The surface we looked at lay on YigI, a bacterial thioesterase for medium- and long-chain acyl-CoAs. It ran from an N-terminal helix, across exposed strands, and out to several proline-bearing loops, and the binder covering it was a nanobody. Every structure here was predicted, and every statement about binding was inferred from those models, never measured.

The target sequence was: MTPEETNTLLMKRPFFRFLGFTIVNIEEGHVAAQMPFSESYIGNPVMNYYHGGIIASVMEAVASVAVWQDLRNRSPKPINLTVDYLRPAIAEPLNVRATVLRKGRRMASVEAVSWQAEPEISVAKGLFHFLLA

The starting nanobody, numbered sequentially along its chain and not by an antibody scheme, was: EVQLVESGGGVVQPGRSLRLSCAASGFTFSGSLMHWVRQAPGKGLEWIGNIYFNGSTYYNPSLKSLVTISRDDSTNTLYLQMNSLRAEDTAIYYCARNLLLVGLKVLLEPFSWGKGTLVTVSS

Here is the predicted structure of the unmutated complex.
């Protein structure tokens, strides 16, 4: 399924519509996305930084797409996640890349990174575990 | 095959407006992230802005007051409206699909690029 077809299906779901990210690349075991900035994402209004929960949410959502077998069916169910917040995210778009580490019949593990200016300079990194439908 | 064809360029007087078009085919345009990029003579690529499939736009801050990006999913067409054109806006203008931005610079080679349309701002 192309990135564009995937985006069309994701927008049918309210939480994905709220996050508003666009899948820009899909390869075996890899998904890349970009989320436009919204004032509703701000957690620190003095510094104008993203709320950490928004960053974790978009990283989890993109990670779930990487292991989502059929987007018309139930989404992968999160079992747990760990997110390391490495740098503040400023009021600009947020990039995310997810890489599948392991995918079995019933469970999957996905690593995700987010960045803004430089791909090598991560805003956050996380590990996400899903129960597959 | 993915194709992007820009049109609407030409010679225009300073202070005037111009609307560029990008005709897209070979992919589901309505789900795409689309960009406009330009290259002035002797300079590198400059990112103008983008439009997400949900209609949200983001612009290079130096150009934000001068440009508007829109899309028509029923005709698979991307638009760039430019106002109050100046001599420094003379460039080849490209549309592009699914670029990953690094800051305000375009560092990735295009996954899909048009051949561009030349805009010359001259008395």
């Amino acid at each position: 399924m192309t990135p564009e077809e995937t985006n069309t299906l994701l927008m049918k779901r309210p939480f994905f519509r709220f996050l508003g990210f666009t899948i820009v690349n899909i390869e075996e075991g890899h998904v890349a996305a970009q989320m436009p900035f919204s004032e509703s994402y701000i957690g620190n209004p003095v510094m104008n930084y993203y709320h950490g929960g928004i960053i974790a949410s978009v990283m989890e959502a993109v990670a779930s797409v990487a292991v989502w077998q059929d987007l018309r069916n139930r989404s992968p169910k999160p079992i747990n996640l760990t997110v390391d917040y490495l740098r503040p995210a400023i009021a600009e778009p947020l990039n995310v890349r997810a890489t599948v580490l392991r995918k079995g019949r019933r469970m999957a593990s996905v690593e995700a990174v987010s960045w803004q200016a430089e791909p090598e300079i991560s805003v956050a990194k996380g590990l996400f575990h899903f129960l597959l439908a | 095959e993915v194709q992007l064809v820009e049109s609407g360029g030409g010679v225009v007087q300073p202070g005037r407006s111009l609307r560029l078009s990008c005709a897209a085919s070979g992919f589901t345009f309505s789900g795409s992230l689309m960009h406009w990029v330009r290259q002035a003579p002797g300079k590198g690529l400059e990112w103008i802005g983008n439009i997400y499939f949900n209609g949200s736009t983001y612009y290079n801050p130096s150009l934000k007051s001068l440009v508007t990006i829109s899309r028509d999913d029923s005709t698979n067409t991307l638009y760039l409206q430019m106002n109050s054109l100046r001599a420094e806006d003379t460039a080849i203008y490209y549309c592009a699909r699914n670029l990953l931005l690094v800051g305000l610079k375009v560092l990735l080679e295009p996954f899909s690029w048009g051949k561009g349309t030349l805009v010359t701002v001259s008395s």

CDR1 lay against the helix, CDR2 covered the strands around target Gln34, and CDR3 stretched from target Glu4 to target Pro119. Each step altered the best design so far, which I'll call the parent.

We began with G31L+L101V, and in this variant predicted recognition of the target was far poorer. In CDR1, Gly31 had made a backbone hydrogen bond to target Asn7, while Leu101 in CDR3 had only grazed target Gln34 and Trp115. The variant could not be placed reliably. A leucine may have crowded the helix where glycine had fitted, but the two changes were not separated.

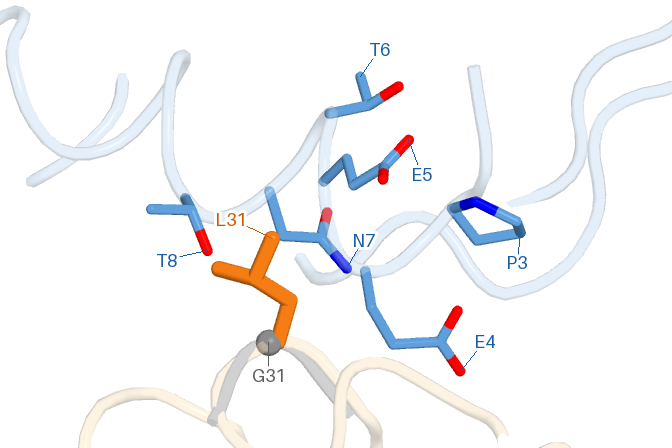
G31L is overlaid on the parent's pose near target Glu4 and Asn7, with the old side chain gray, the new one orange and target residues blue. Dashes in these pictures mark polar contacts in a single prediction; a bond that most other predictions lack is treated as absent in the text.

For binding to the target, L33Y+N98D was predicted to be strongly detrimental. The binder's Leu33 had rested on target Thr22 and Val24, and its Asn98 had touched that valine while hydrogen bonding to target Glu4. No trustworthy complex emerged. Aspartate beside a glutamate plausibly brought repulsion, and tyrosine may have fitted the strand poorly.

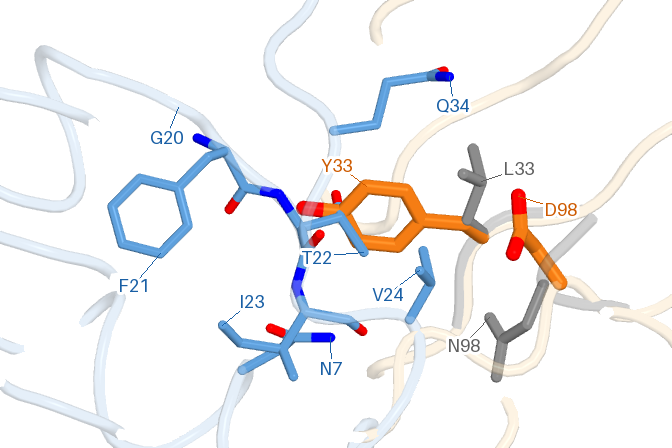
L33Y+N98D is superimposed on the parent's pose beside target Thr22, Val24 and Gln34.

Modelled binding by the L33G+L100H variant trailed far behind that of the parent. Both binder leucines had leaned on target Val24, one from CDR1 and one from CDR3. Glycine removed one side chain and histidine made the other polar, so the valine probably lost its hydrophobic cover, although the model was too uncertain to show it.

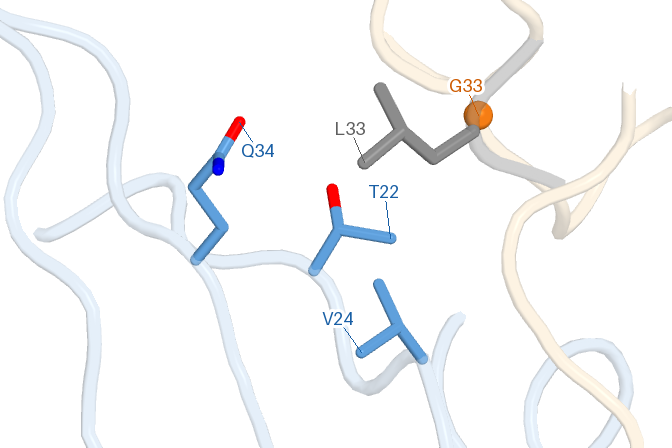
L33G is laid onto the parent's pose by target Thr22, Val24 and Gln34.

In the Y52W+F53K variant, computed recognition was much poorer. In CDR2, Tyr52 had hydrogen bonded to target Gln34 and lain against it and Pro36, while Phe53 had covered target Asn7, Met11 and Thr22. The new contacts could not be read with confidence. Tryptophan lacked the tyrosine hydroxyl and lysine brought charge toward a methionine, and either could have been responsible.

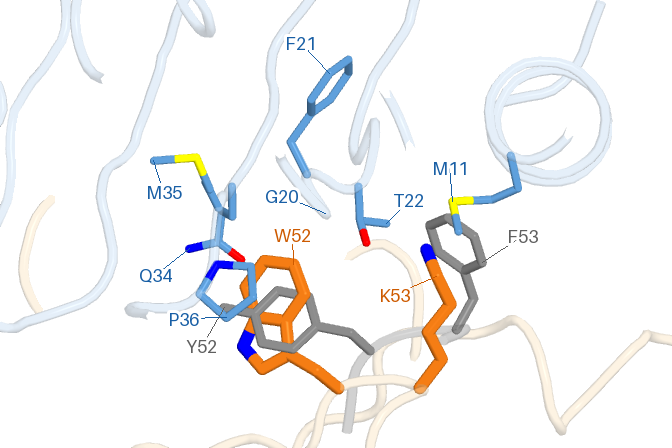
Y52W+F53K is shown with target Met11, Thr22, Gln34 and Pro36.

The next step, G31I+L101I, was expected to be highly detrimental to binding. No dependable placement remained in which to look for the bond from binder residue 31 to target Asn7. Isoleucine at binder position 101 was a mild change at a light contact, so my suspicion fell again on bulk beside the helix, without proof.

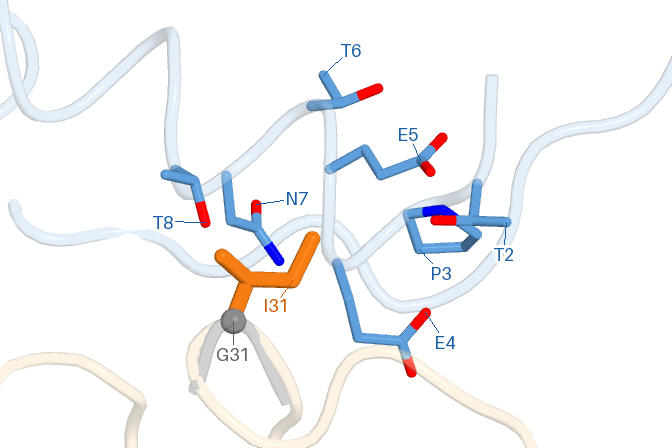
G31I is overlaid on the parent's pose along the target helix, including Glu4 and Asn7.

Predicted binding by T28N+S32F fell far short of the parent's. In CDR1, Thr28 had brushed target Glu4 and Glu5, and Ser32 had sat against Glu4. The variant found no convincing position on the target, perhaps because a phenyl ring could not occupy the space of a serine.

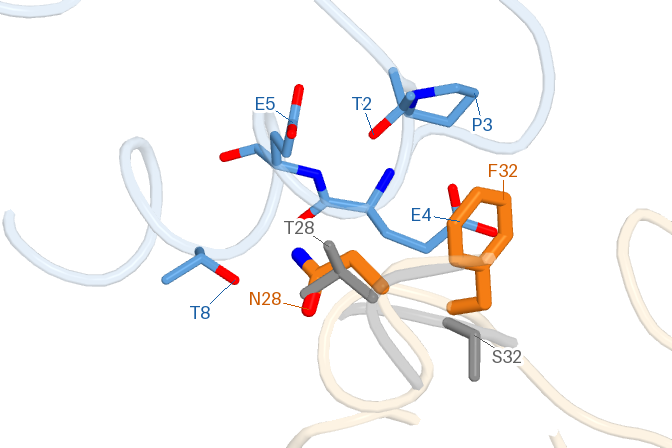
T28N+S32F is superimposed on the parent's pose near target Glu4, Glu5 and Thr8.

In the Y58L variant, predicted recognition was intact, about level with the parent's. Tyr58 in CDR2 had rested against target Pro93, and leucine did the same. That suggested a nonpolar surface was enough for this proline, with no need for an aromatic ring. With nothing gained, the parent kept its tyrosine.

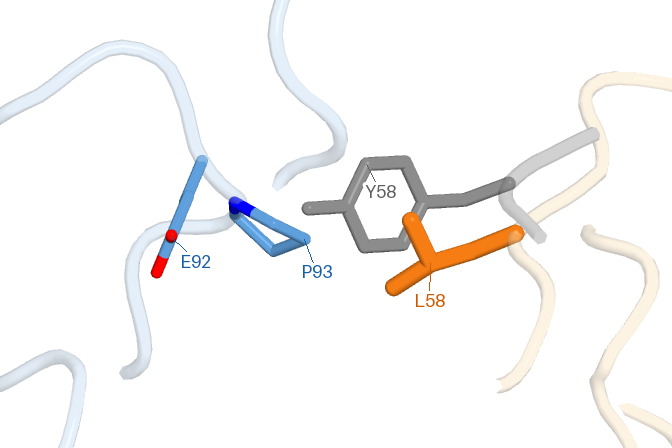
Y58L is shown beside target Glu92 and Pro93.

For modelled binding, T28P+S32T was severely detrimental. These were again the CDR1 residues facing target Glu4, and the resulting complex was unreliable. Proline could have constrained the loop, or threonine's extra methyl could have crowded the glutamate.

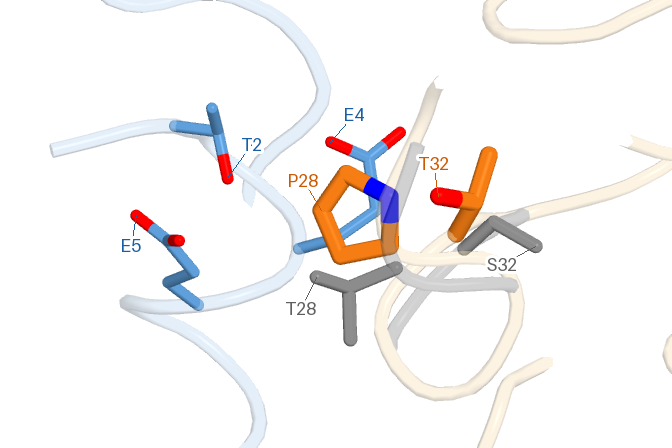
T28P+S32T is laid onto the parent's pose by target Thr2, Glu4 and Glu5.

Computed binding by the L99G+V102M variant far surpassed that of the parent. In CDR3, position 99 made no lasting target contact as either leucine or glycine, and Met102 lay on target Pro119 just as valine had. The contacts therefore did not explain the gain. Glycine may have let the loop settle, or methionine may have fitted the proline better. Both changes went forward in the new parent.

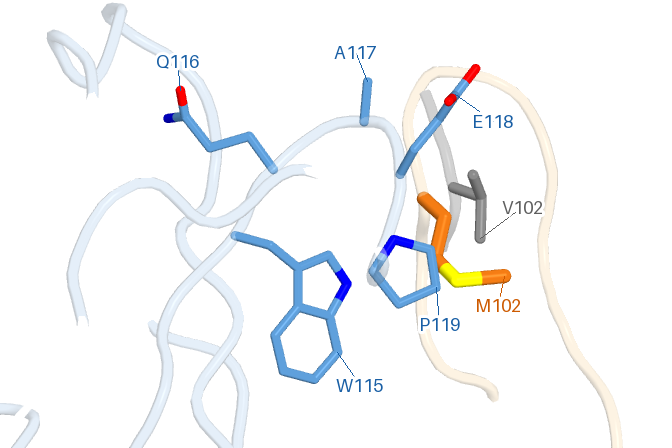
V102M is shown against the target stretch from Trp115 to Pro119.

In the Y58E+G103Y variant, recognition was predicted to be far poorer. The binder's Tyr58 had lain on target Pro93, and its Gly103 had skimmed target Gln116 and Ala117. There was no credible new arrangement to inspect. Glutamate presumably suited the proline less than tyrosine or leucine had, and a ring in place of glycine may have obstructed CDR3.

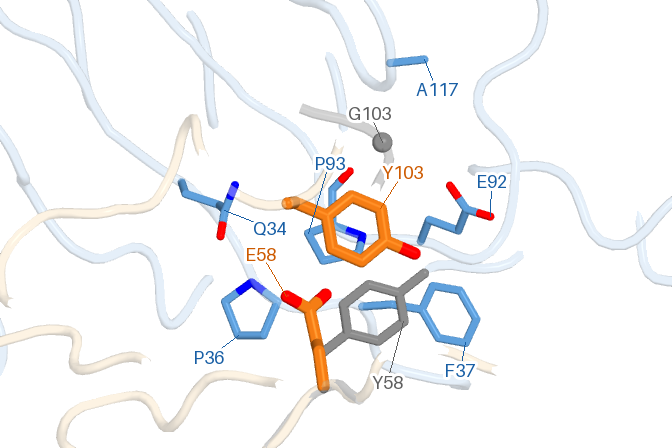
Y58E+G103Y is overlaid on the parent's pose with target Glu92, Pro93 and Ala117.

For binding, T28H+N98K was computed to be detrimental. The binder's His28 pressed on target Glu4 and Glu5 more fully than threonine had. Its Lys98, however, gave up asparagine's hydrogen bond to Glu4 and only glanced off target Pro3, Glu4 and Val24. A positive charge near the glutamate was evidently no guarantee of a salt bridge.

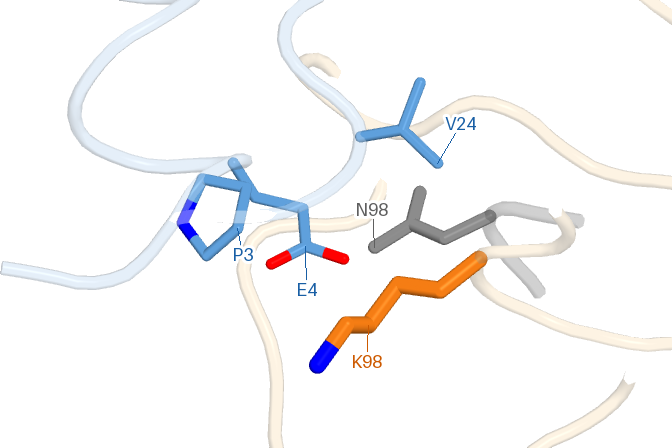
N98K is shown with target Pro3, Glu4 and Val24.

Expected binding by G31V+M102T lagged far behind the parent's. The binder's Val31 kept the backbone bond to target Asn7 and added contact with Glu4, but its Thr102 lost target Pro119 and scarcely reached Gln116 and Ala117. Elsewhere, binder Ser32 and Tyr58 gained hydrogen bonds to target Glu4 and the Phe37 backbone, respectively, and binder Leu100 met target Trp115. Meanwhile, binder Leu33 and Ser56 came away from target Thr22 and Pro36. Such scattered differences suggested that the whole nanobody had shifted, and the parent was retained.

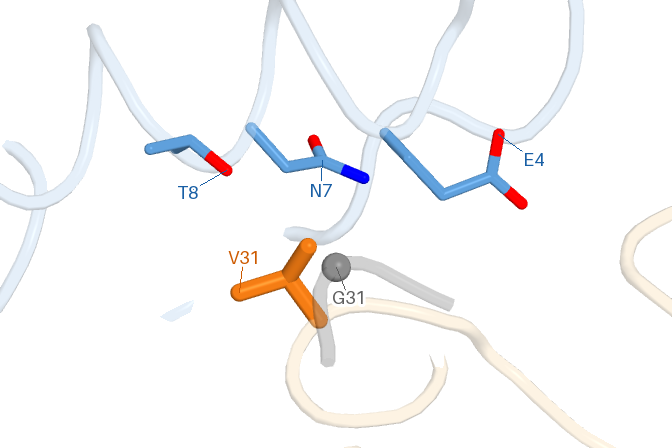
G31V is shown beside target Glu4, Asn7 and Thr8.

In the N98R+M102T variant, modelled recognition was better. The binder's Arg98 replaced the hydrogen bond to target Glu4 with a salt bridge and lay against Pro3 and Val24. Its Thr102 now hydrogen bonded to target Trp115 and nestled against Ala117, Glu118 and Pro119, while binder Leu100 gained target Asn95 and Trp115. Arginine's broad guanidinium group may have engaged the glutamate where lysine could not. Notice that the same threonine had made quite different contacts one step earlier, so its fit seemed to depend on its partner. The pair was carried forward.

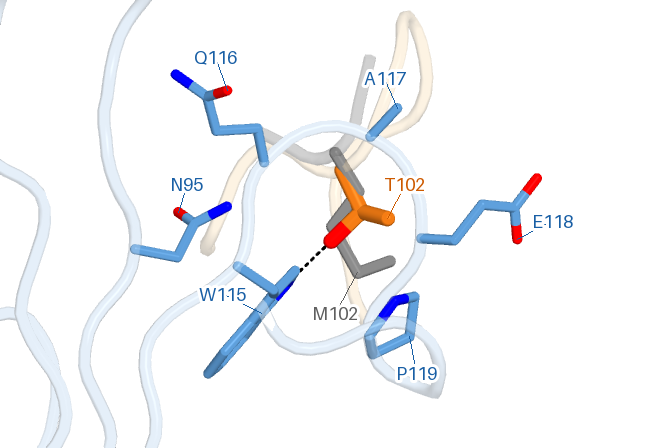
M102T is shown with target Trp115, Ala117, Glu118 and Pro119.

For binding to the target, F53P was predicted to be beneficial. In CDR2, proline kept phenylalanine's contacts with target Met11 and Thr22 but no longer reached Asn7, and binder Leu33 lost touch with Thr22. Those losses did not account for an improvement. Proline may have steadied the CDR2 turn while still offering the methionine a nonpolar ring. This change stood alone, so the credit was its own, and it joined the parent.

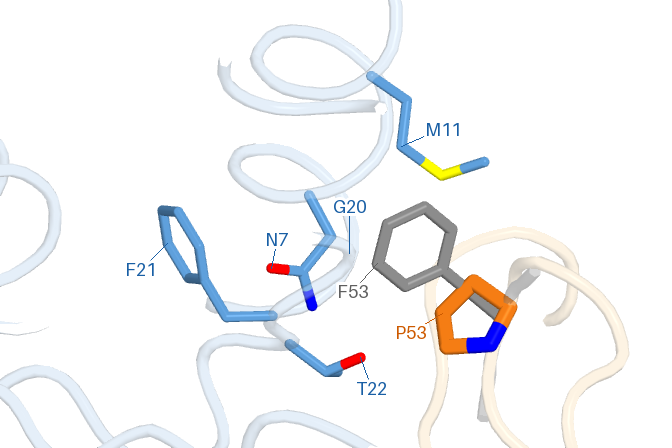
F53P is shown near target Asn7, Met11 and Thr22.

Predicted binding by R98N+L108P trailed that of the parent. The binder's Arg98 had lain against target Pro3 and Glu4 and formed the salt bridge, whereas asparagine returned to a hydrogen bond with Glu4 and contact with Val24. Binder position 108 had no persistent target contact before or after. Losing the charge pair was a likely cost, though proline could also have disturbed CDR3.

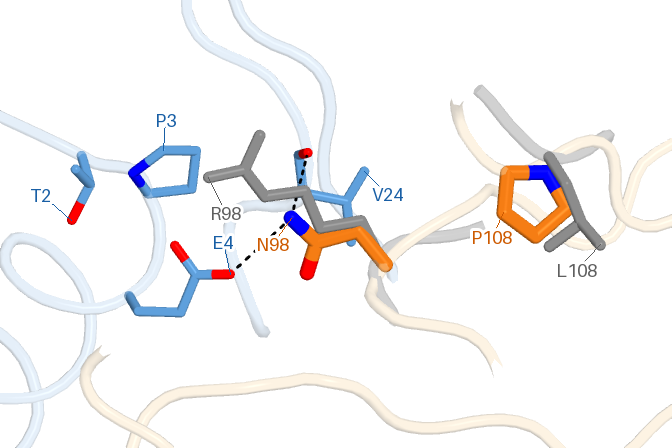
R98N+L108P is shown with target Pro3, Glu4 and Val24.

In the L33S+N54P variant, computed recognition was much poorer. The binder's Leu33 had covered target Val24, and its Asn54 had lightly touched target Met11, Gly20 and Pro36. The variant's placement was uncertain. Serine would have offered the valine little nonpolar surface, and a second consecutive proline may have distorted CDR2.

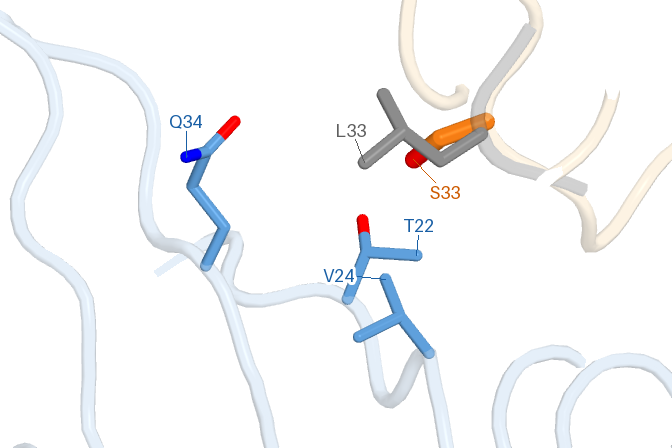
L33S is superimposed on the parent's pose beside target Thr22, Val24 and Gln34.

For modelled binding, P110G was strongly detrimental. Pro110 in CDR3 had made no consistent contact with the target, yet without it the nanobody could not be positioned with confidence. The contacts offered no explanation, so I inferred that the rigid ring had helped hold the loop in shape.

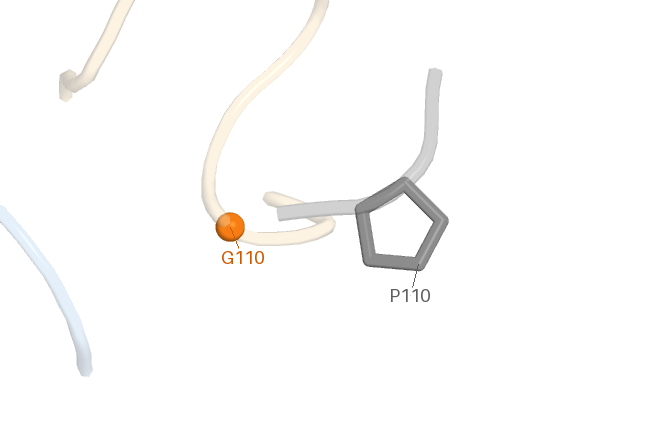
P110G is laid onto the parent's pose, with no target residue close enough to be drawn.

The best design of the series carried F53P+N98R+L99G+V102T relative to the start, and it was predicted to bind far better, with a confidently modelled interface.

Its sequence was: EVQLVESGGGVVQPGRSLRLSCAASGFTFSGSLMHWVRQAPGKGLEWIGNIYPNGSTYYNPSLKSLVTISRDDSTNTLYLQMNSLRAEDTAIYYCARRGLLTGLKVLLEPFSWGKGTLVTVSS

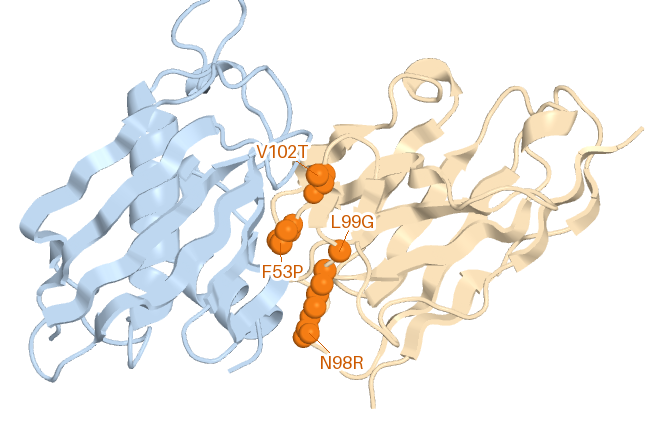
The whole final complex is shown with the target pale blue, the binder pale orange and the side chains that differ from the start as orange spheres.

So what did this target want? At the helix, the predictions favored arginines at binder positions 97 and 98, both paired with target Glu4. Variants with aspartate, lysine or a restored asparagine at 98 fared worse, as did those enlarging binder Gly31 or Ser32, though each carried a second change.

Over the strands, the models favored binder leucines at 33 and 100 on target Val24, hydrogen bonds from binder Asn50 and Tyr52 to target Gln34, and a compact proline at binder position 53 against target Met11 and Thr22. Either tyrosine or leucine at binder position 58 served target Pro93. At the far loop, the preferred design used the binder's Thr102, alongside Arg98, to hydrogen bond to target Trp115, and its Gly103 to pair backbones with target Gln116 and Ala117.

Away from the contacts, the predictions favored keeping binder Pro110, and glycine at 99 belonged to the pair with the largest gain. They argued against adding bulk where the binder's backbone approached the target, putting polar or charged groups on the nonpolar patches, and assuming that a loop residue was dispensable because it did not touch the target.